The antibody covers a largely helical surface of a bacterial phasin domain-containing protein, where stretches from near the two ends of the chain lie together. The surface is rich in alanine and glycine, so it offers shallow nonpolar patches and accessible backbone, with a few charged side chains among them.

The target sequence is: MSGIDIDAIAGAMLAASKASLQQSWPKVKEYMSAEARKIALTFAQIETLKQQNKISETEAHVLFEMQKNASRAVLLAVKGMGMIAVEQAINAALGAVSEIVNGALGFALI

The starting Fv is: VH: QVQLQESGPGLVKPSETLSVTCTVSGGSSSRSVDLYGWIRQPPGKGLEWIGSIFLSGRAYYNPSLKSRVTISVDTSKNQFSLKLSSVTAADTAVYYCARGPVTLDDAGSGSYWVIFDHWGQGTLVTVSS VL: DIQMTQSPSTLSASVGDSVTITCRASQSIDSDLAWYQQKPGKAPKLLIYKASNLYSGVPSRFSGSGSGTEFTLTISSLQPDDFATYYCQQSDELAFTFGQGTKLEIK

The two are predicted to dock like this:
Amino acid sequence: MSGIDIDAIAGAMLAASKASLQQSWPKVKEYMSAEARKIALTFAQIETLKQQNKISETEAHVLFEMQKNASRAVLLAVKGMGMIAVEQAINAALGAVSEIVNGALGFALI
Amino acid sequence: QVQLQESGPGLVKPSETLSVTCTVSGGSSSRSVDLYGWIRQPPGKGLEWIGSIFLSGRAYYNPSLKSRVTISVDTSKNQFSLKLSSVTAADTAVYYCARGPVTLDDAGSGSYWVIFDHWGQGTLVTVSS
Amino acid sequence: DIQMTQSPSTLSASVGDSVTITCRASQSIDSDLAWYQQKPGKAPKLLIYKASNLYSGVPSRFSGSGSGTEFTLTISSLQPDDFATYYCQQSDELAFTFGQGTKLEIK
Repeated sequence: MSGIDIDAIAGAMLAASKASLQQSWPKVKEYMSAEARKIALTFAQIETLKQQNKISETEAHVLFEMQKNASRAVLLAVKGMGMIAVEQAINAALGAVSEIVNGALGFALI
Repeated sequence: QVQLQESGPGLVKPSETLSVTCTVSGGSSSRSVDLYGWIRQPPGKGLEWIGSIFLSGRAYYNPSLKSRVTISVDTSKNQFSLKLSSVTAADTAVYYCARGPVTLDDAGSGSYWVIFDHWGQGTLVTVSS
Repeated sequence: DIQMTQSPSTLSASVGDSVTITCRASQSIDSDLAWYQQKPGKAPKLLIYKASNLYSGVPSRFSGSGSGTEFTLTISSLQPDDFATYYCQQSDELAFTFGQGTKLEIK
């Protein structure tokens, strides 16, 4: 049984990012939802590869940073979104799940 | 099954800091991301959310209390704690700790809380001289 | 913040009756509403989440409906155990807020 539940992780990230985005939330909701799910999937994939001894910690950080950067770019493309709001939303989302994700992986990815 | 139990001093003097601790037993699953909350109820009155915290330490507070409240977590002891500073008689209440998970809705475009599905028994804290 | 207003404040009914309690939000909360039952001296107990979903172990005579700003809790065929105070709570935005409560009394 995987320690990472994609829906639980994505849901917590959405809830925390909603709290950060406040008045901006309605215009970014669908984009943030899709990006939270992509990030959660990345965590689950890293967990699977680690269990198979197919990924190092350095490679895991690269995969995570690539997805985080892609998601940042998507959110910045939303009309009216600025860098500070996007960074705060991503940090809030990651902050909601870091203990669970790092615990499941056995190292500090986030 | 998850169980929560509050502990605290029962009596606090005005202007001092109210402190209550919630001990969590039965453990949480890595399959869910839970929000842990503090809710209070003055005698004979309704429920008021004070604040909540994820295990990572990221906390959220009722804006009307934010300047006086701190919530913290100690994962090594399976505890989370509430501190409320500069108390007055208006802070006399039963203090409950609670928890529940959050997840995506069926459409995958939002989230919802199954909160608060587990509550402690509550502990009365009286603010009096 | 989001204000939650319940009506009625007190409701009298007999065993076997069906009753409806209403909760109104000061702004749309989509379906992010929970209902709780609380008996004197006890912690609240979750009945309904996301407006209409029955929590595990809750009898099917409890049902919830609504979205946006108006929500109802319906209790069909009241049992003696159902006489309690009921609270709604929005979970659409932090800070979470509760309605003021509805006391359901035996007639």

The structures and binding effects that follow are plausible, but all are predictions and none has been measured. Numbering runs sequentially along each chain. Antibody residues are marked heavy-chain or light-chain, and each mutant is built on and compared with the working design, the best so far.

At the start, heavy-chain V33 rests against target A8, I9, A12 and I100. CDR-H2 reaches the target's A92 to E99 stretch, CDR-H3 lies along target D7 to A15, and light-chain D92 pairs with target K18.

We begin with heavy-chain R58Q in CDR-H2, where arginine lies against target A92 and G95. The mutant scores far above the start and becomes the working design. Glutamine keeps that packing and adds a hydrogen bond to the backbone of target A92, while heavy-chain R31 gains contact with target S2. A neutral amide of this length probably suits the exposed backbone better than a long, charged side chain.

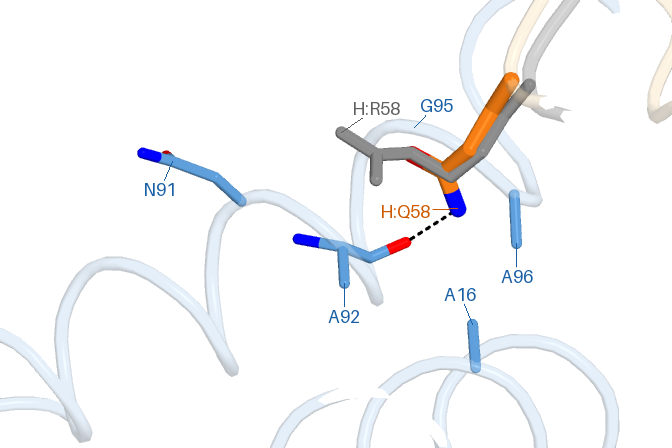
Heavy-chain R58Q near target A92, G95 and A96, with the old side chain gray, the new one orange and target residues blue. Throughout, dashed lines are the polar contacts of just the one model drawn; the text follows the consensus of the predictions, so the two can differ.

Heavy-chain F54I and S111V come together, replacing a ring that touches target A96 and a serine that sits against target G11 and L14. The predicted effect is strongly negative. No reliable pose emerges, so there are no new contacts to read, and either mutation could be responsible.

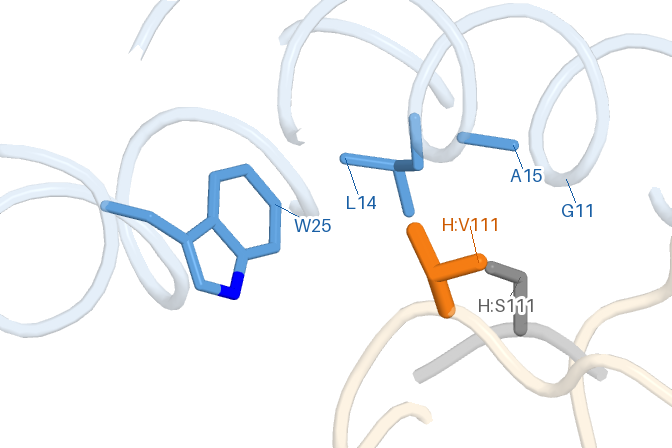
Heavy-chain S111V beside target G11, L14, A15 and W25.

Light-chain Y55H alters a CDR-L2 residue with no consistent hold on the target. The mutant scores level with the working design and is set aside. Histidine makes no lasting contact either, which probably explains the indifference, although some CDR-H3 contacts shift.

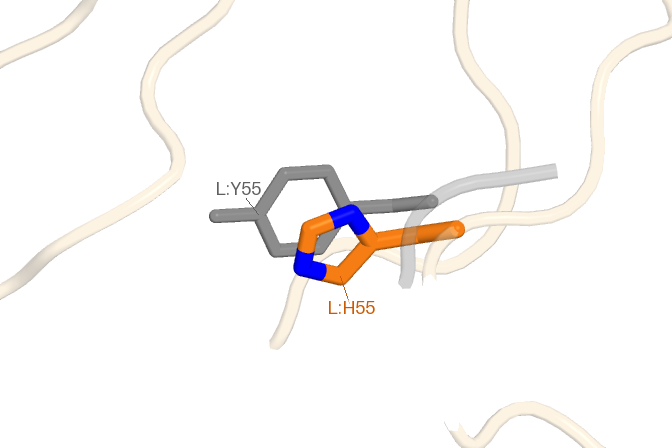
Light-chain Y55H, with no target residue near enough to show.

The same light-chain Y55H is then paired with heavy-chain S32G, at a CDR-H1 serine that grazes target A8 and I100. The predicted effect is neutral, and neither mutation is kept. Glycine brushes the same residues and target D5, suggesting that the serine side chain contributes little.

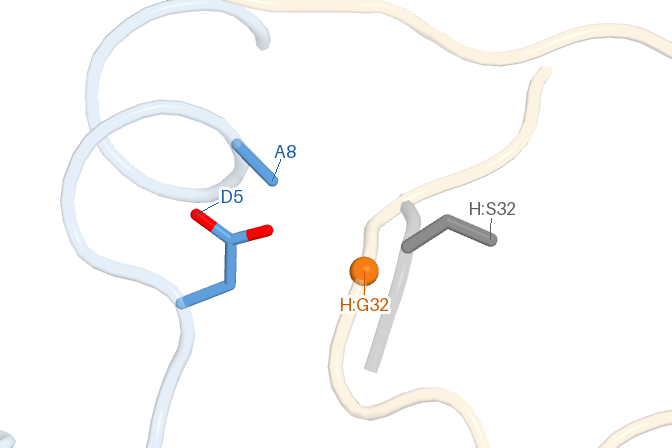
Heavy-chain S32G near target D5 and A8.

Heavy-chain Q58P and L104V change the glutamine bonded to target A92 and a CDR-H3 leucine that contacts target D7, A10, G11 and R37. The modelled interface deteriorates sharply. Proline touches target G95 and A96 but loses the hydrogen bond. Valine retains the leucine's main-chain hydrogen bond to target D7, yet packs against that residue alone. Either loss could matter, and the pair does not separate them.

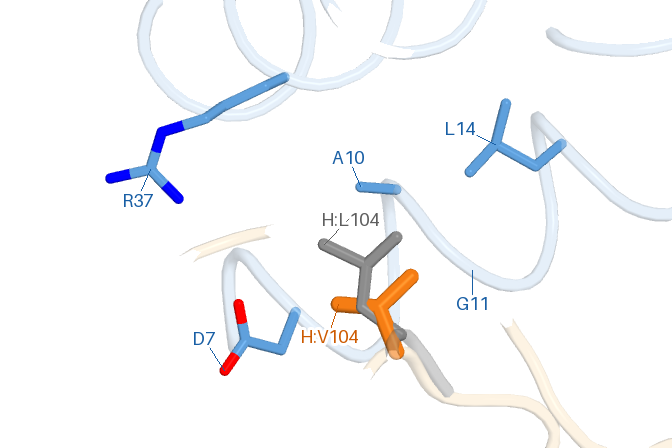
Heavy-chain L104V with target D7, A10, G11, L14 and R37.

Heavy-chain S111A removes just the hydroxyl from the serine against target G11 and L14. This is computed to be strongly unfavorable. Alanine only skims target L14, and heavy-chain G108 and W113 lose their contacts with target S33 and A15. Since valine here also belonged to a poorly scoring mutant, serine may help set the shape of CDR-H3 in a way that nonpolar residues cannot.

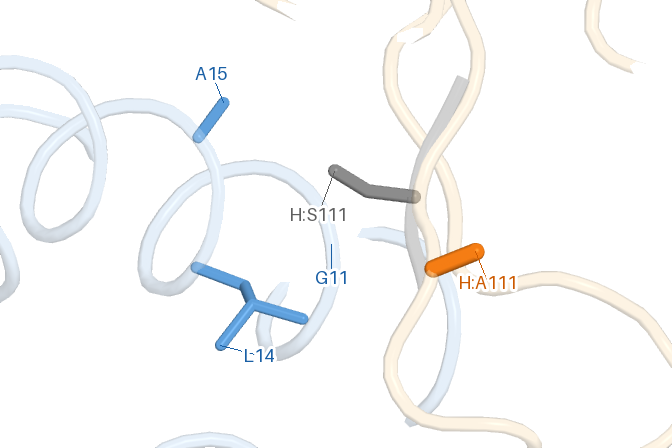
Heavy-chain S111A beside target G11, L14 and A15.

Heavy-chain Y60K replaces a CDR-H2 ring resting on target A19, while heavy-chain G110L enlarges a glycine that just reaches target L14. The mutant scores far below the working design and has no dependable pose. A charge may suit the alanine patch poorly, or leucine may crowd the loop, but neither idea is tested alone.

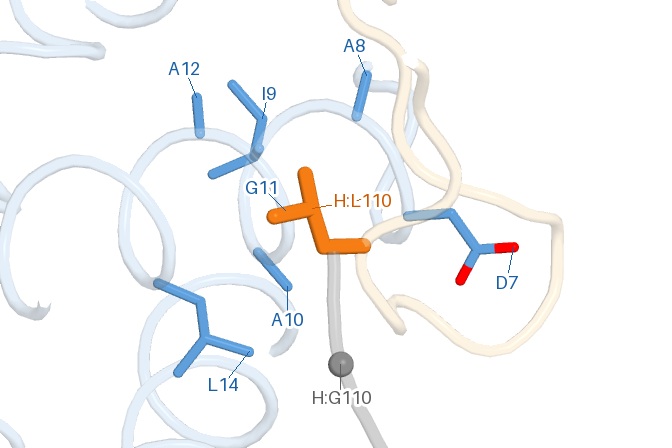
Heavy-chain G110L laid onto the working design's pose, alongside target D7 to A12 and L14.

Heavy-chain S111I revisits the serine on target G11 and L14, together with light-chain D92L, at the CDR-L3 aspartate that makes a salt bridge and a backbone hydrogen bond with target K18. The predicted effect is heavily negative, and the pose is again uncertain. Losing the serine could be enough, given the alanine result, so this says little about the aspartate.

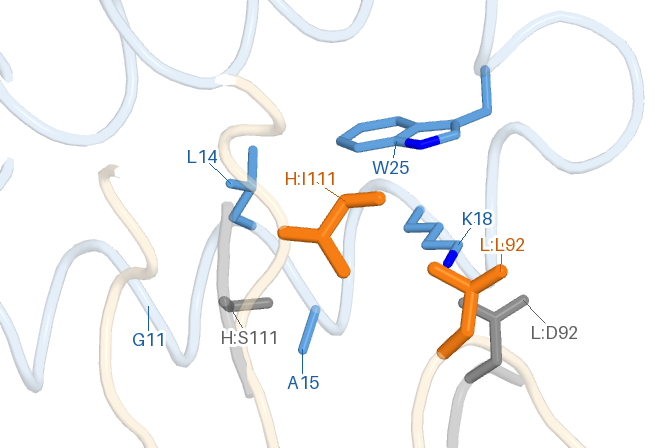
Heavy-chain S111I and light-chain D92L with target G11, L14, A15, K18 and W25.

Heavy-chain G108P and W113I both lie in CDR-H3, where the glycine's backbone hydrogen-bonds to target S33 and the tryptophan leans on target A15. The modelled interface clearly improves, and this mutant becomes the working design. Neither new residue holds a steady contact with the target. Instead, heavy-chain Y112 settles onto target G11 and L14, and heavy-chain F54 onto target A12, while a few contacts elsewhere fade, including that of heavy-chain S111 with target G11. The gain seems indirect, perhaps from a stiffer or reseated loop, and cannot be assigned to either mutation alone.

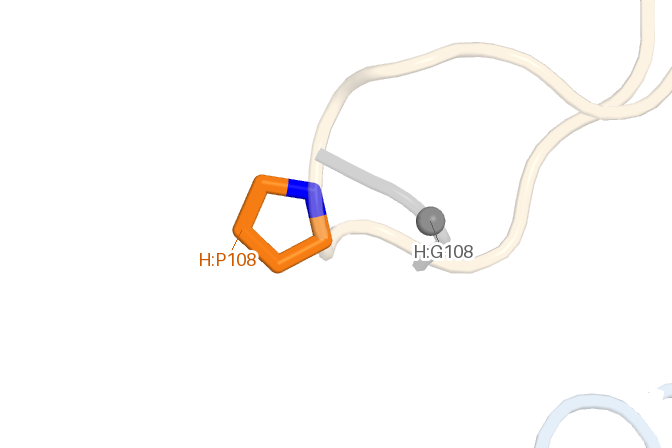
Heavy-chain G108P, with the previous binder laid onto the new pose and no target residue near enough to show.

Heavy-chain G110A adds a methyl to the glycine, which now lightly touches target L14 and S33. The mutant scores about the same, and the working design stands. Alanine meets target K29 and E30, and heavy-chain S109 gains a hydrogen bond to target E30, but heavy-chain V102 loses target G11. These changes may simply cancel.

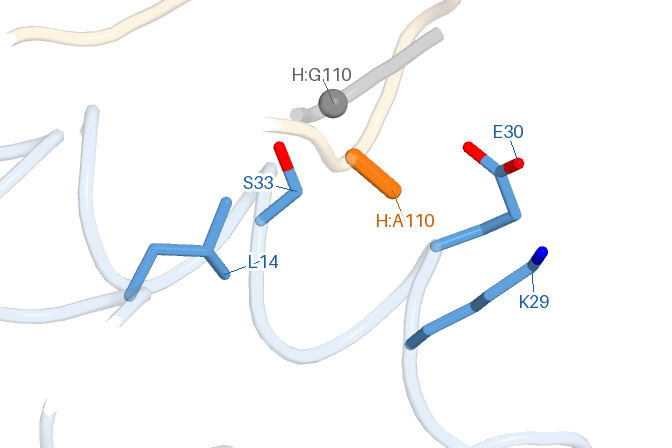
Heavy-chain G110A among target L14, K29, E30 and S33.

Heavy-chain F54V and Y60L exchange two aromatics for aliphatic residues, the first lying on target A12 and A96 and the second on target A19. The combination is computed to be very unfavorable, with no trustworthy pose. Broad rings may cover these alanines better than smaller branched side chains, although neither position has been changed on its own.

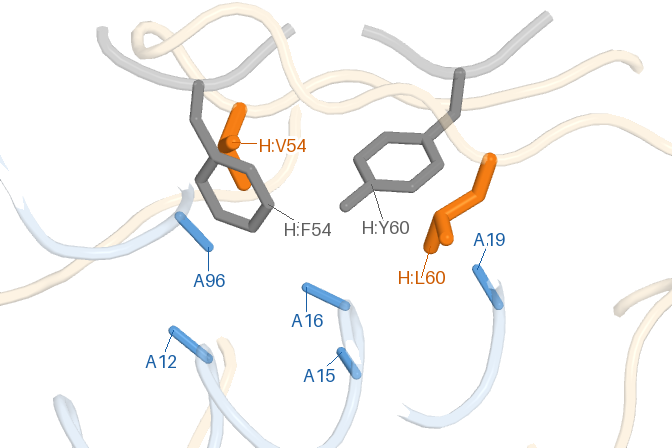
Heavy-chain F54V and Y60L facing target A12, A15, A16, A19 and A96.

Heavy-chain R31K and Q58N shorten the arginine against target G3 and D5 and the glutamine against target A92 and G95. The mutant scores plainly below the working design. Lysine keeps the arginine's contacts and adds a hydrogen bond to the backbone of target S2. Asparagine touches only target G95 and loses the bond to target A92. Its shorter reach is the likelier cause, though the lysine cannot be excluded.

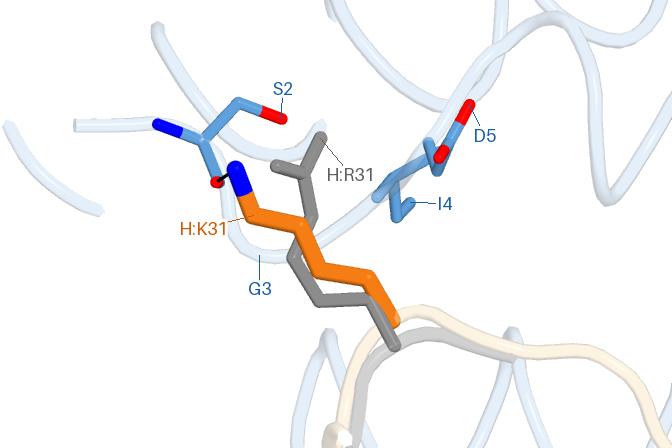
Heavy-chain R31K near target S2, G3, I4 and D5.

Heavy-chain S56R replaces the CDR-H2 serine that hydrogen-bonds to the backbone of target G95. The modelled interface deteriorates badly. Arginine lies against target E99 without forming a salt bridge, the serine's bond is gone, and heavy-chain Q58 loses its own bond to target A92. The bulkier residue probably keeps the loop from sitting close to the helix.

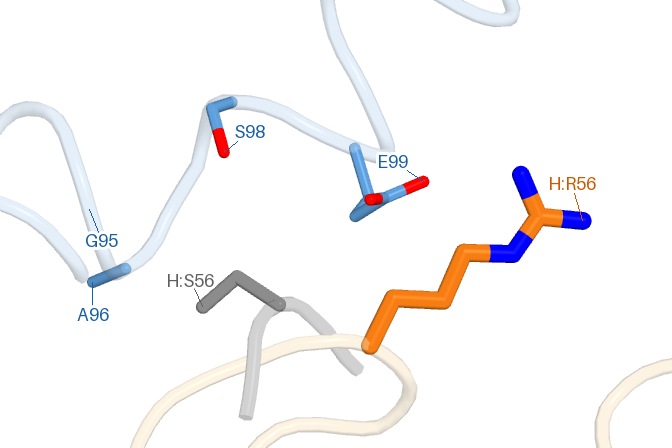
Heavy-chain S56R beside target G95, A96, S98 and E99.

Light-chain D92Y returns to the aspartate paired with target K18. The predicted effect is negligible, and the mutation is not adopted. Tyrosine keeps the backbone hydrogen bond and packs against the lysine, so the salt bridge appears replaceable, at least by an aromatic ring.

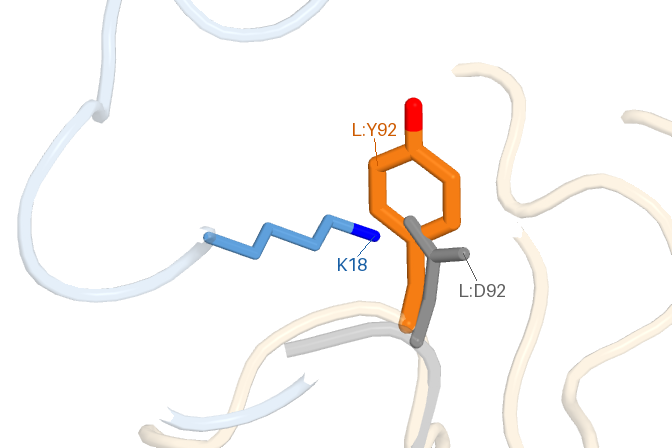
Light-chain D92Y next to target K18.

Heavy-chain S32G and G110A combine changes at the serine grazing target A8 and I100 and the glycine grazing target L14 and S33. The mutant scores on a par with the working design, which stays. Alanine again reaches target K29 and E30, while heavy-chain R31 loses target D5 and heavy-chain V102 loses target G11. These peripheral changes seem to trade contacts without net gain.

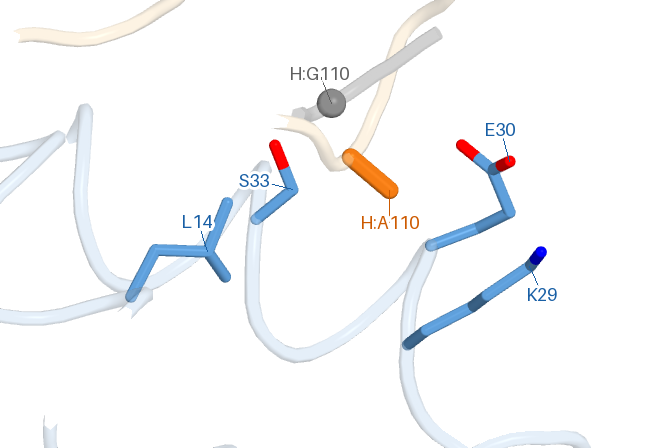
Heavy-chain G110A with target L14, K29, E30 and S33.

The best design overall carries heavy-chain R58Q, G108P and W113I. It scores far above the start, and its interface is predicted with confidence.

Its sequence is: VH: QVQLQESGPGLVKPSETLSVTCTVSGGSSSRSVDLYGWIRQPPGKGLEWIGSIFLSGQAYYNPSLKSRVTISVDTSKNQFSLKLSSVTAADTAVYYCARGPVTLDDAPSGSYIVIFDHWGQGTLVTVSS VL: DIQMTQSPSTLSASVGDSVTITCRASQSIDSDLAWYQQKPGKAPKLLIYKASNLYSGVPSRFSGSGSGTEFTLTISSLQPDDFATYYCQQSDELAFTFGQGTKLEIK

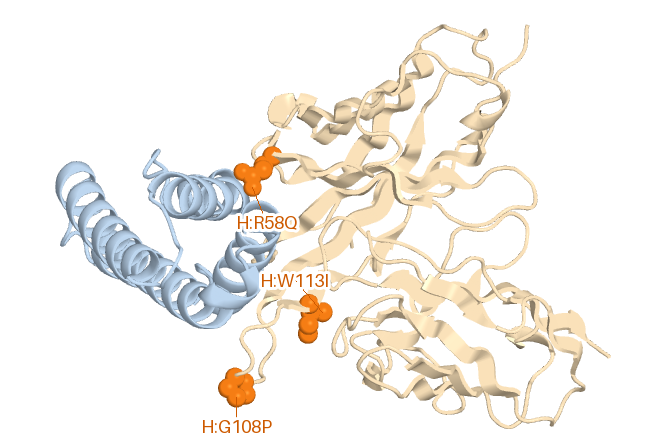
The final complex, with the target pale blue, the binder pale orange and the side chains that differ from the start as orange spheres.

The predictions favor a binder that lies close against this target's small residues and hydrogen-bonds to its backbone. In CDR-H2, that means a small polar heavy-chain S56 at target G95, and heavy-chain Q58, neutral and long enough to reach target A92. Nonpolar cover comes from heavy-chain V33, V102 and L104 and the rings of heavy-chain F54, Y60 and Y112, though none of these was tested singly. In CDR-H3, the models prefer heavy-chain P108 and I113 as a pair, and serine at heavy-chain 111, whose replacements were all tried before that pair was added.

Light-chain 92 accepts aspartate or tyrosine against target K18, and the modest changes tried at heavy-chain 32 and 110 and light-chain 55 make little predicted difference. The models argue against arginine at heavy-chain 56 or 58 and nonpolar residues at heavy-chain 111. Less directly, they also discourage shortening heavy-chain Q58 or L104 and giving up the CDR-H2 aromatics.